Interviewer: A helix-borne phenylalanine, with a glutamate right beside it, marks this site on N utilization substance protein B from Chrysiogenaceae.

The target sequence is: MPSRRSQRENALKLGYALRISRGVFDGGFLEQSAQSFEIPLSDFSRELINAALNPGSGYNDLIDSLAKNADMLTSLDRHLMLQAMGEMDMRHSPAQTIINEYIELAKLYGADNSYRFVNVVLNQYKERLA

The starting minibinder is: MSEEERERNARANATQLRKVEGLLDYYLRNKEHYTKEESLAKLEYYKLVARGLKRRSPGLPREAYEELIRRIEEALREARRR

Predicted complex (target, then binder):
Amino acid sequence: MPSRRSQRENALKLGYALRISRGVFDGGFLEQSAQSFEIPLSDFSRELINAALNPGSGYNDLIDSLAKNADMLTSLDRHLMLQAMGEMDMRHSPAQTIINEYIELAKLYGADNSYRFVNVVLNQYKERLA
Amino acid sequence: MSEEERERNARANATQLRKVEGLLDYYLRNKEHYTKEESLAKLEYYKLVARGLKRRSPGLPREAYEELIRRIEEALREARRR
């Protein structure tokens, strides 16, 4: 079974691809991509993808309320934060663990220095869960 | 990072680079079978993977990753014009 870190990363890449496809890549894309990279698509990855594509109430509002320079965020940075908040709602891992993992993903995939804003947003969301 | 660990990471990245190259090659041979939207989504995904590989290995041979990303970006420009 792939690590939780790997499952989060796979979910981010595949979920974002589905987002920008605007529905063109249904379930067949997910299976084909997992086979091409020889990585099983886990139930956890599928849950994360679904959560990011169907964000909870208020996720985007929180991001927007904290983004004074919203033009500096890419659509991938936003998708990443939606996935992270969705994972926090699942309560399968400690919120601080989730924050740390998504900061690392933002360093790999996000805009330069966007991980600092990701940290702010996710910590604010963590406080709301308390 | 040990030299052995660095070599292992480089081999893993090279394997994934070749997989993305294969996916791009397949896309290019079959692009008439995809709508514009399908093309854009596939190519954006391939670019995302390639950029992640490049960022994981700073200071390693970058020319292959940069060439792959350039090829994907050219394919994206073509697909956007469709």

How do we judge substitutions in the binder?

Designer: Every structure and binding outcome here is computed, not measured. Each mutant is made from the best design so far, the reference, and compared with it.

Interviewer: The first mutant combines glutamate 37 to leucine, tyrosine 45 to glutamine and leucine 48 to glutamine. What happens?

Designer: Binder Glu37 touches target Val24, Tyr45 lies against target Lys13, Leu14, Ala17, Ser33 and Phe37, and Leu48 meets target Lys13, Leu76 and Tyr109. Computed binding goes down sharply, and no reliable pose emerges. Lost hydrophobic packing is a likely cause, though the substitutions aren't separated here.

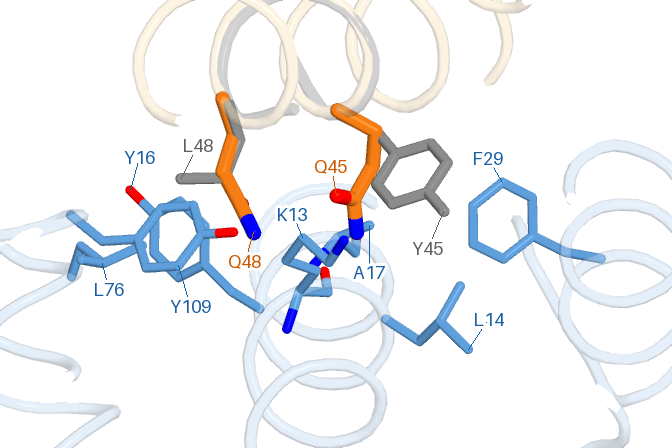
Tyrosine 45 and leucine 48 to glutamine, overlaid on the reference pose, with old side chains gray, new ones orange and target residues, including Lys13 and Tyr109, blue. In every panel, a dashed line is a polar contact in that particular model; the discussion ignores those that don't recur across predictions.

Interviewer: What about leucine 23 to serine, lysine 42 to alanine and isoleucine 69 to lysine?

Designer: Binder Leu23 rests on target Ser36 and Phe37, Lys42 grazes target Phe25 and Gln32, and Ile69 has no lasting target contact. Predicted binding is essentially unchanged. Ser23 only brushes target Phe37, and binder Val20 leaves it, but binder Arg51 gains target Tyr109, perhaps compensating.

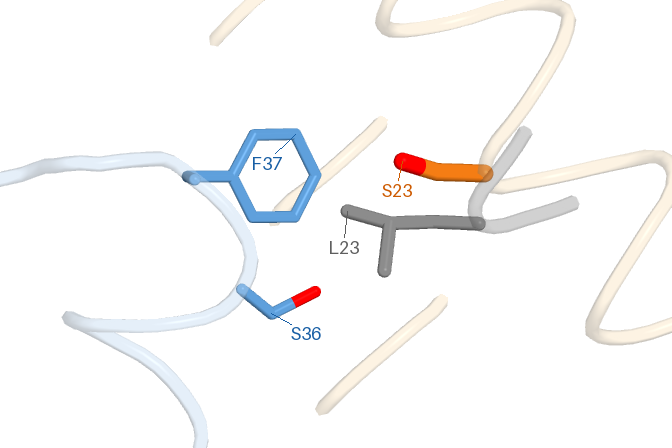
Leucine 23 to serine, beside target Ser36 and Phe37.

Interviewer: And lysine 19 to phenylalanine?

Designer: The lysine touches target Phe37 and forms a salt bridge with target Glu38. The substitution is predicted to diminish binding greatly, leaving the binder's placement uncertain. Either the lost charge or the bulky ring could be responsible.

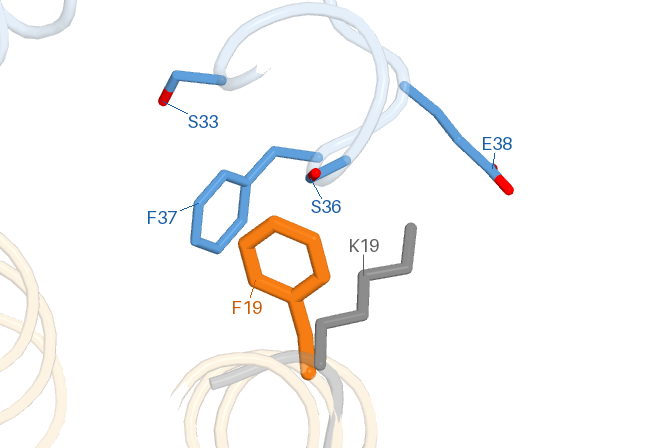
Lysine 19 to phenylalanine, overlaid on the reference pose near target Phe37 and Glu38.

Interviewer: How about glutamate 38 to aspartate with leucine 48 to asparagine?

Designer: Binder Glu38 skims target Val24 and Phe25, while Leu48 sits among target Lys13, Leu76 and Tyr109. Computed binding goes far down, without a dependable pose. I suspect the polar asparagine, since the leucine makes the more substantial contacts.

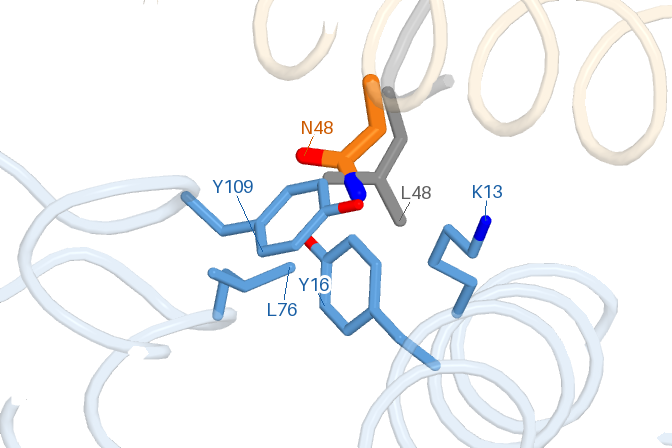
Leucine 48 to asparagine, overlaid on the reference pose near target Leu76 and Tyr109.

Interviewer: What does leucine 48 to serine do alone?

Designer: It replaces that same leucine, and computed binding goes down steeply, with no trustworthy complex. This isolates the position. The target's Leu76, Tyr109 ring and Lys13 carbon chain apparently need a sizable nonpolar partner, which serine, asparagine and glutamine cannot supply.

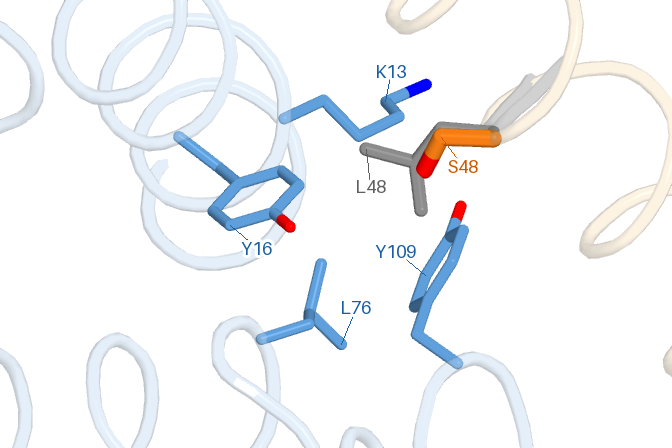
Leucine 48 to serine, overlaid on the reference pose near target Lys13, Leu76 and Tyr109.

Interviewer: And leucine 23 to phenylalanine with arginine 55 to leucine?

Designer: Binder Leu23 touches target Ser36 and Phe37. Arg55 hydrogen-bonds to the target backbone at Lys107, Leu108 and Gly110, and pairs with target Asp112. The combination is predicted to diminish binding severely, and the pose is unresolved. Leucine cannot make those polar bonds, although the phenylalanine may also hurt.

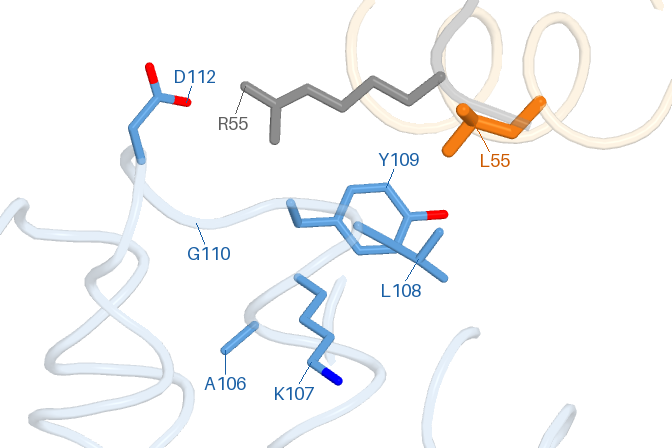
Arginine 55 to leucine, near target Lys107, Leu108, Gly110 and Asp112.

Interviewer: What about tyrosine 45 to lysine?

Designer: The ring spans the target from Lys13 and Leu14 across to Phe37. Computed binding goes down heavily, with no clear placement. A flexible, charged chain probably suits this largely nonpolar patch poorly.

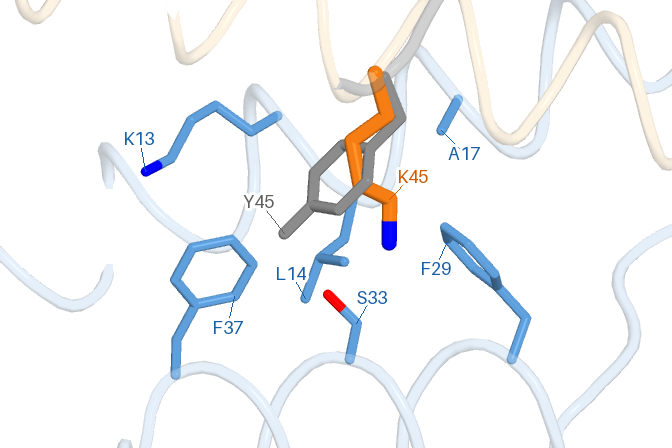
Tyrosine 45 to lysine, overlaid on the reference pose near target Lys13, Leu14 and Phe37.

Interviewer: And tyrosine 45 to glutamate, with glutamate 37 to leucine?

Designer: The tyrosine covers that patch, and binder Glu37 touches target Val24. Again computed binding goes far down and no pose is convincing. The leucine's share is unknown, but neither charge seems to replace the ring.

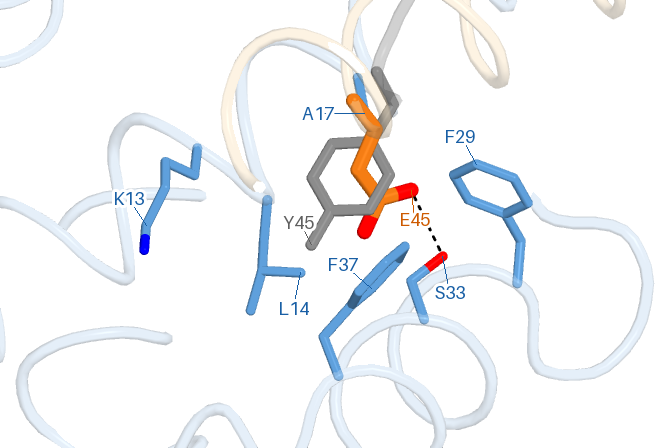
Tyrosine 45 to glutamate, near target Lys13, Leu14 and Phe37.

Interviewer: What follows from glutamate 37 to arginine with valine 49 to isoleucine?

Designer: The glutamate meets target Val24, and the valine target Phe37. Together the substitutions are predicted to diminish binding greatly. Without a credible pose, contacts can't say whether reversed charge or added bulk matters.

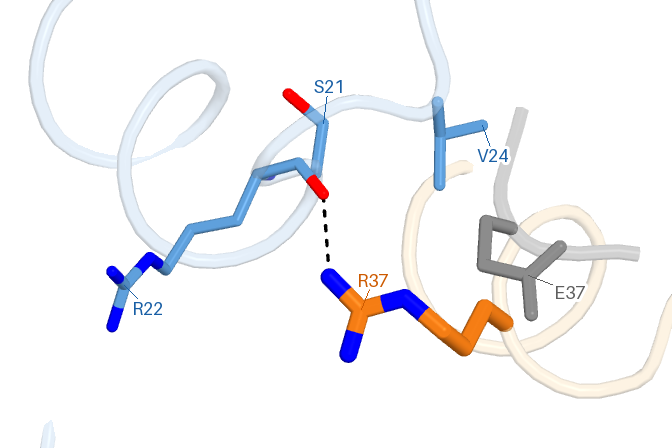
Glutamate 37 to arginine, near target Ser21, Arg22 and Val24.

Interviewer: How about alanine 41 to leucine?

Designer: The alanine touches target Ser21 and Phe25. Computed binding goes up sharply, and this mutant becomes the reference. Leu41 reaches target Ala17, Leu18, Phe29, Ser33 and Phe37, probably filling a hydrophobic hollow too deep for a methyl group. Target Phe37 also changes partners, leaving binder Val20 and Leu23 for Lys42 and Tyr46.

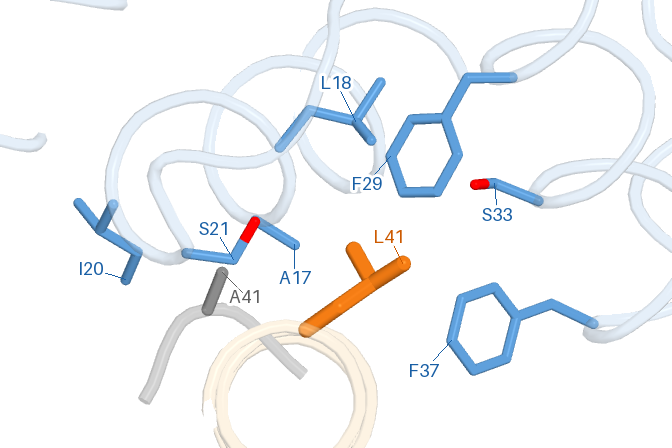
Alanine 41 to leucine, among target Ala17, Leu18, Phe29 and Phe37.

Interviewer: And tyrosine 45 to leucine?

Designer: The tyrosine now contacts target Lys13, Phe37 and Ile39. Computed binding goes down steeply. Leu45 touches only target Lys13 and Leu14, and binder Leu41 loses target Leu18 and Phe37. Hydrophobicity alone seems insufficient, so the ring's reach probably matters.

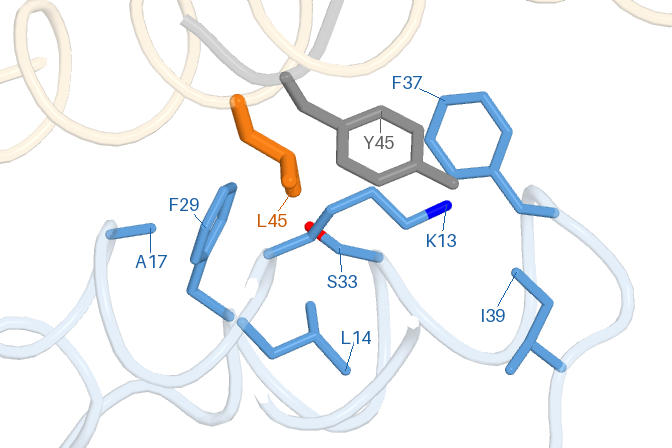
Tyrosine 45 to leucine, near target Lys13, Leu14, Phe37 and Ile39.

Interviewer: What about arginine 55 to tryptophan?

Designer: The arginine still engages target Asp112 and the backbone around Leu108. Tryptophan is predicted to diminish binding severely, with no reliable placement. Arginine likely suits this helix end because it offers the backbone carbonyls both positive charge and hydrogen bonds.

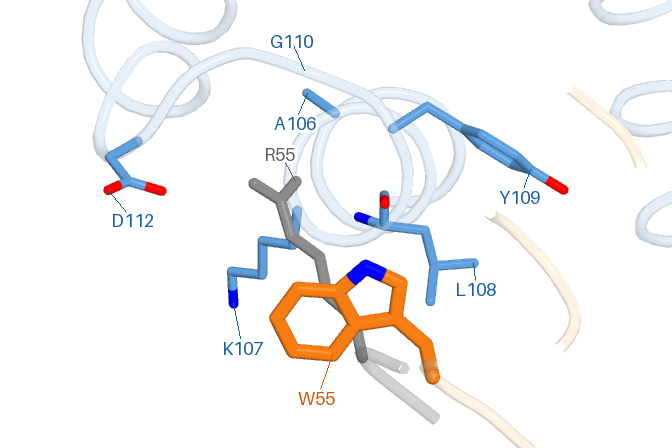
Arginine 55 to tryptophan, near target Leu108, Gly110 and Asp112.

Interviewer: And lysine 19 to histidine?

Designer: The lysine pairs with target Glu38. Computed binding goes down. His19 makes no persistent target contact, presumably because it is shorter and mostly uncharged.

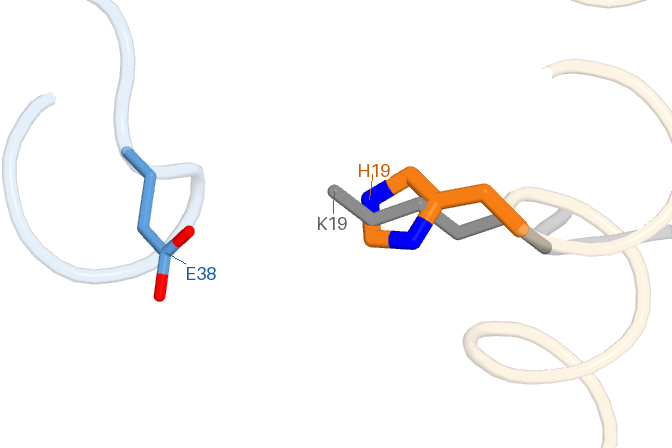
Lysine 19 to histidine, near target Glu38.

Interviewer: What happens with arginine 51 to tyrosine and arginine 56 to tyrosine?

Designer: Binder Arg51 hydrogen-bonds to the backbone of target Tyr109, while Arg56 forms a salt bridge with target Glu9 and leans on target Leu108. Computed binding goes far down, leaving the pose uncertain. Losing either polar link could explain it.

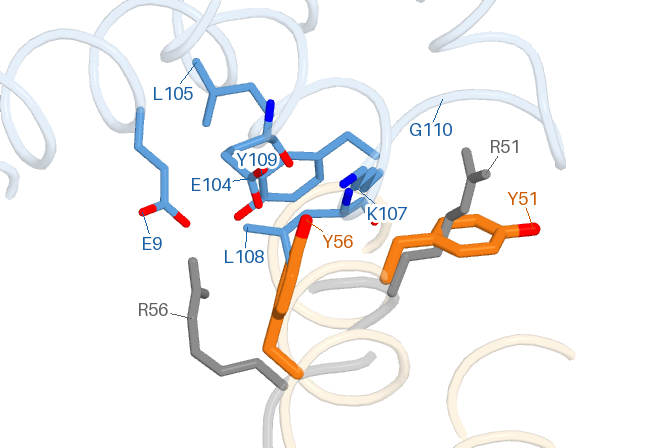
Arginines 51 and 56 to tyrosine, overlaid on the reference pose near target Glu9, Leu108 and Tyr109.

Interviewer: How about glutamate 37 to proline with glutamate 44 to methionine?

Designer: Binder Glu37 now only grazes target Ser21 and Arg22, and Glu44 lies on target Ala17 and Ile20. The pair is predicted to boost binding, and both join the reference. Pro37 meets target Gly23, while Met44 keeps the glutamate's partners and adds target Tyr16. Methionine plausibly suits that nonpolar surface better, but neither substitution is isolated.

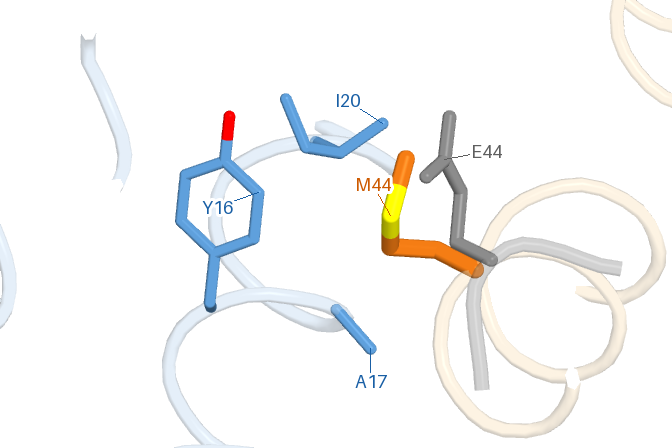
Glutamate 44 to methionine, beside target Tyr16, Ala17 and Ile20.

Interviewer: And lysine 42 to alanine, valine 49 to threonine and arginine 51 to isoleucine?

Designer: Here binder Lys42 has no stable target partner, Val49 brushes target Lys13, and Arg51 rests on target Tyr109 and bonds to its backbone. Computed binding goes up, so all three carry forward. Ala42 touches target Phe37, Thr49 hydrogen-bonds to target Lys13, and Ile51 skims target Leu108 and Tyr109. Target Phe37 trades binder Tyr45 and Tyr46 for binder Tyr34 and Glu38, and binder Lys19 loses its salt bridge. The gains seem to outweigh the losses, though the credit can't be divided.

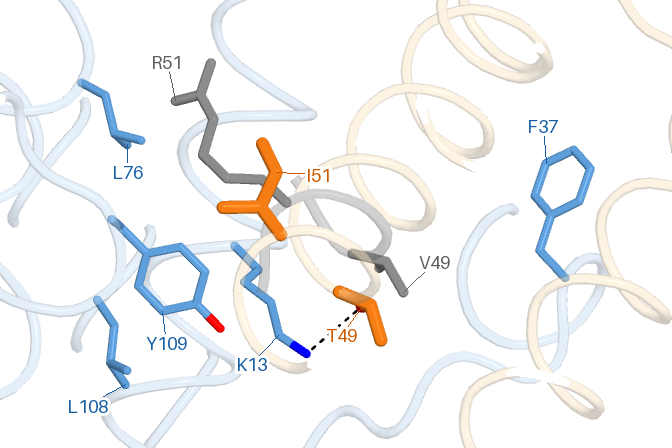
Arginine 51 to isoleucine and valine 49 to threonine, near target Lys13, Leu108 and Tyr109.

Interviewer: What about glutamate 38 to glutamine?

Designer: This binder glutamate lies against target Phe29 and Phe37. The substitution is predicted to boost binding and is kept. Gln38 retains both contacts, binder Tyr46 gains a hydrogen bond to the backbone of target Phe37, and binder Leu23 meets target Glu38. A neutral amide is probably easier to bury against aromatic rings than a charge.

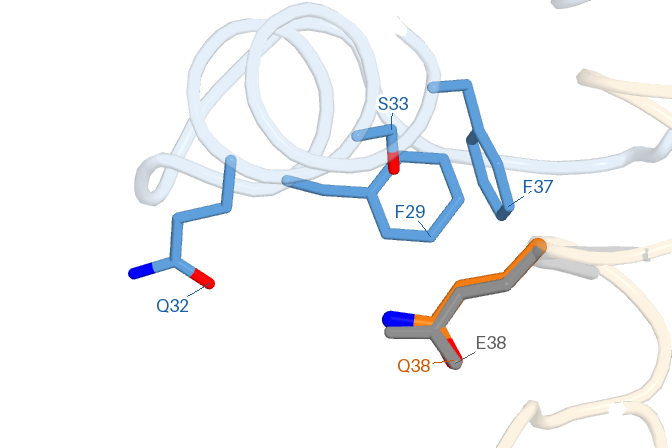
Glutamate 38 to glutamine, beside target Phe29 and Phe37.

Interviewer: Which design comes out best?

Designer: That mutant, with a confidently modelled interface and computed binding far above the start.

Its sequence is: MSEEERERNARANATQLRKVEGLLDYYLRNKEHYTKPQSLLALMYYKLTAIGLKRRSPGLPREAYEELIRRIEEALREARRR

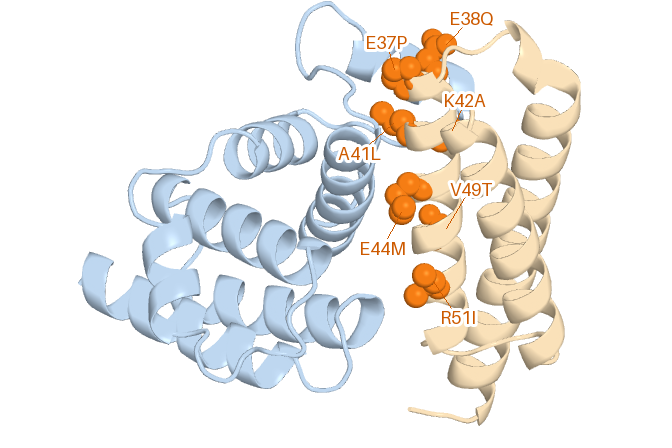
The final complex, with the target pale blue, the binder pale orange and side chains that differ from the start as orange spheres.

Interviewer: So what does this target want from a binder?

Designer: The predictions favor a nonpolar core on the binder's second helix: Leu41 against target Leu18 and Phe29, the Tyr45 ring across target Lys13, Leu14 and Ile39, and Leu48 against target Tyr16 and Tyr109. Beside the target's phenylalanines, they prefer neutral Gln38 to glutamate. At the other end, they favor Arg55 bonding to the backbone of target Leu108 and, less certainly, Arg56 pairing with target Glu9. Binder Pro37, Ala42, Met44, Thr49 and Ile51 are supported only in combination.

They argue against polar side chains at binder position 48, charged or smaller ones at 45, and hydrophobic replacements for Arg55. Extra nonpolar bulk appears to help where there is a hollow to fill, and to hurt where it displaces that arginine's hydrogen bonds.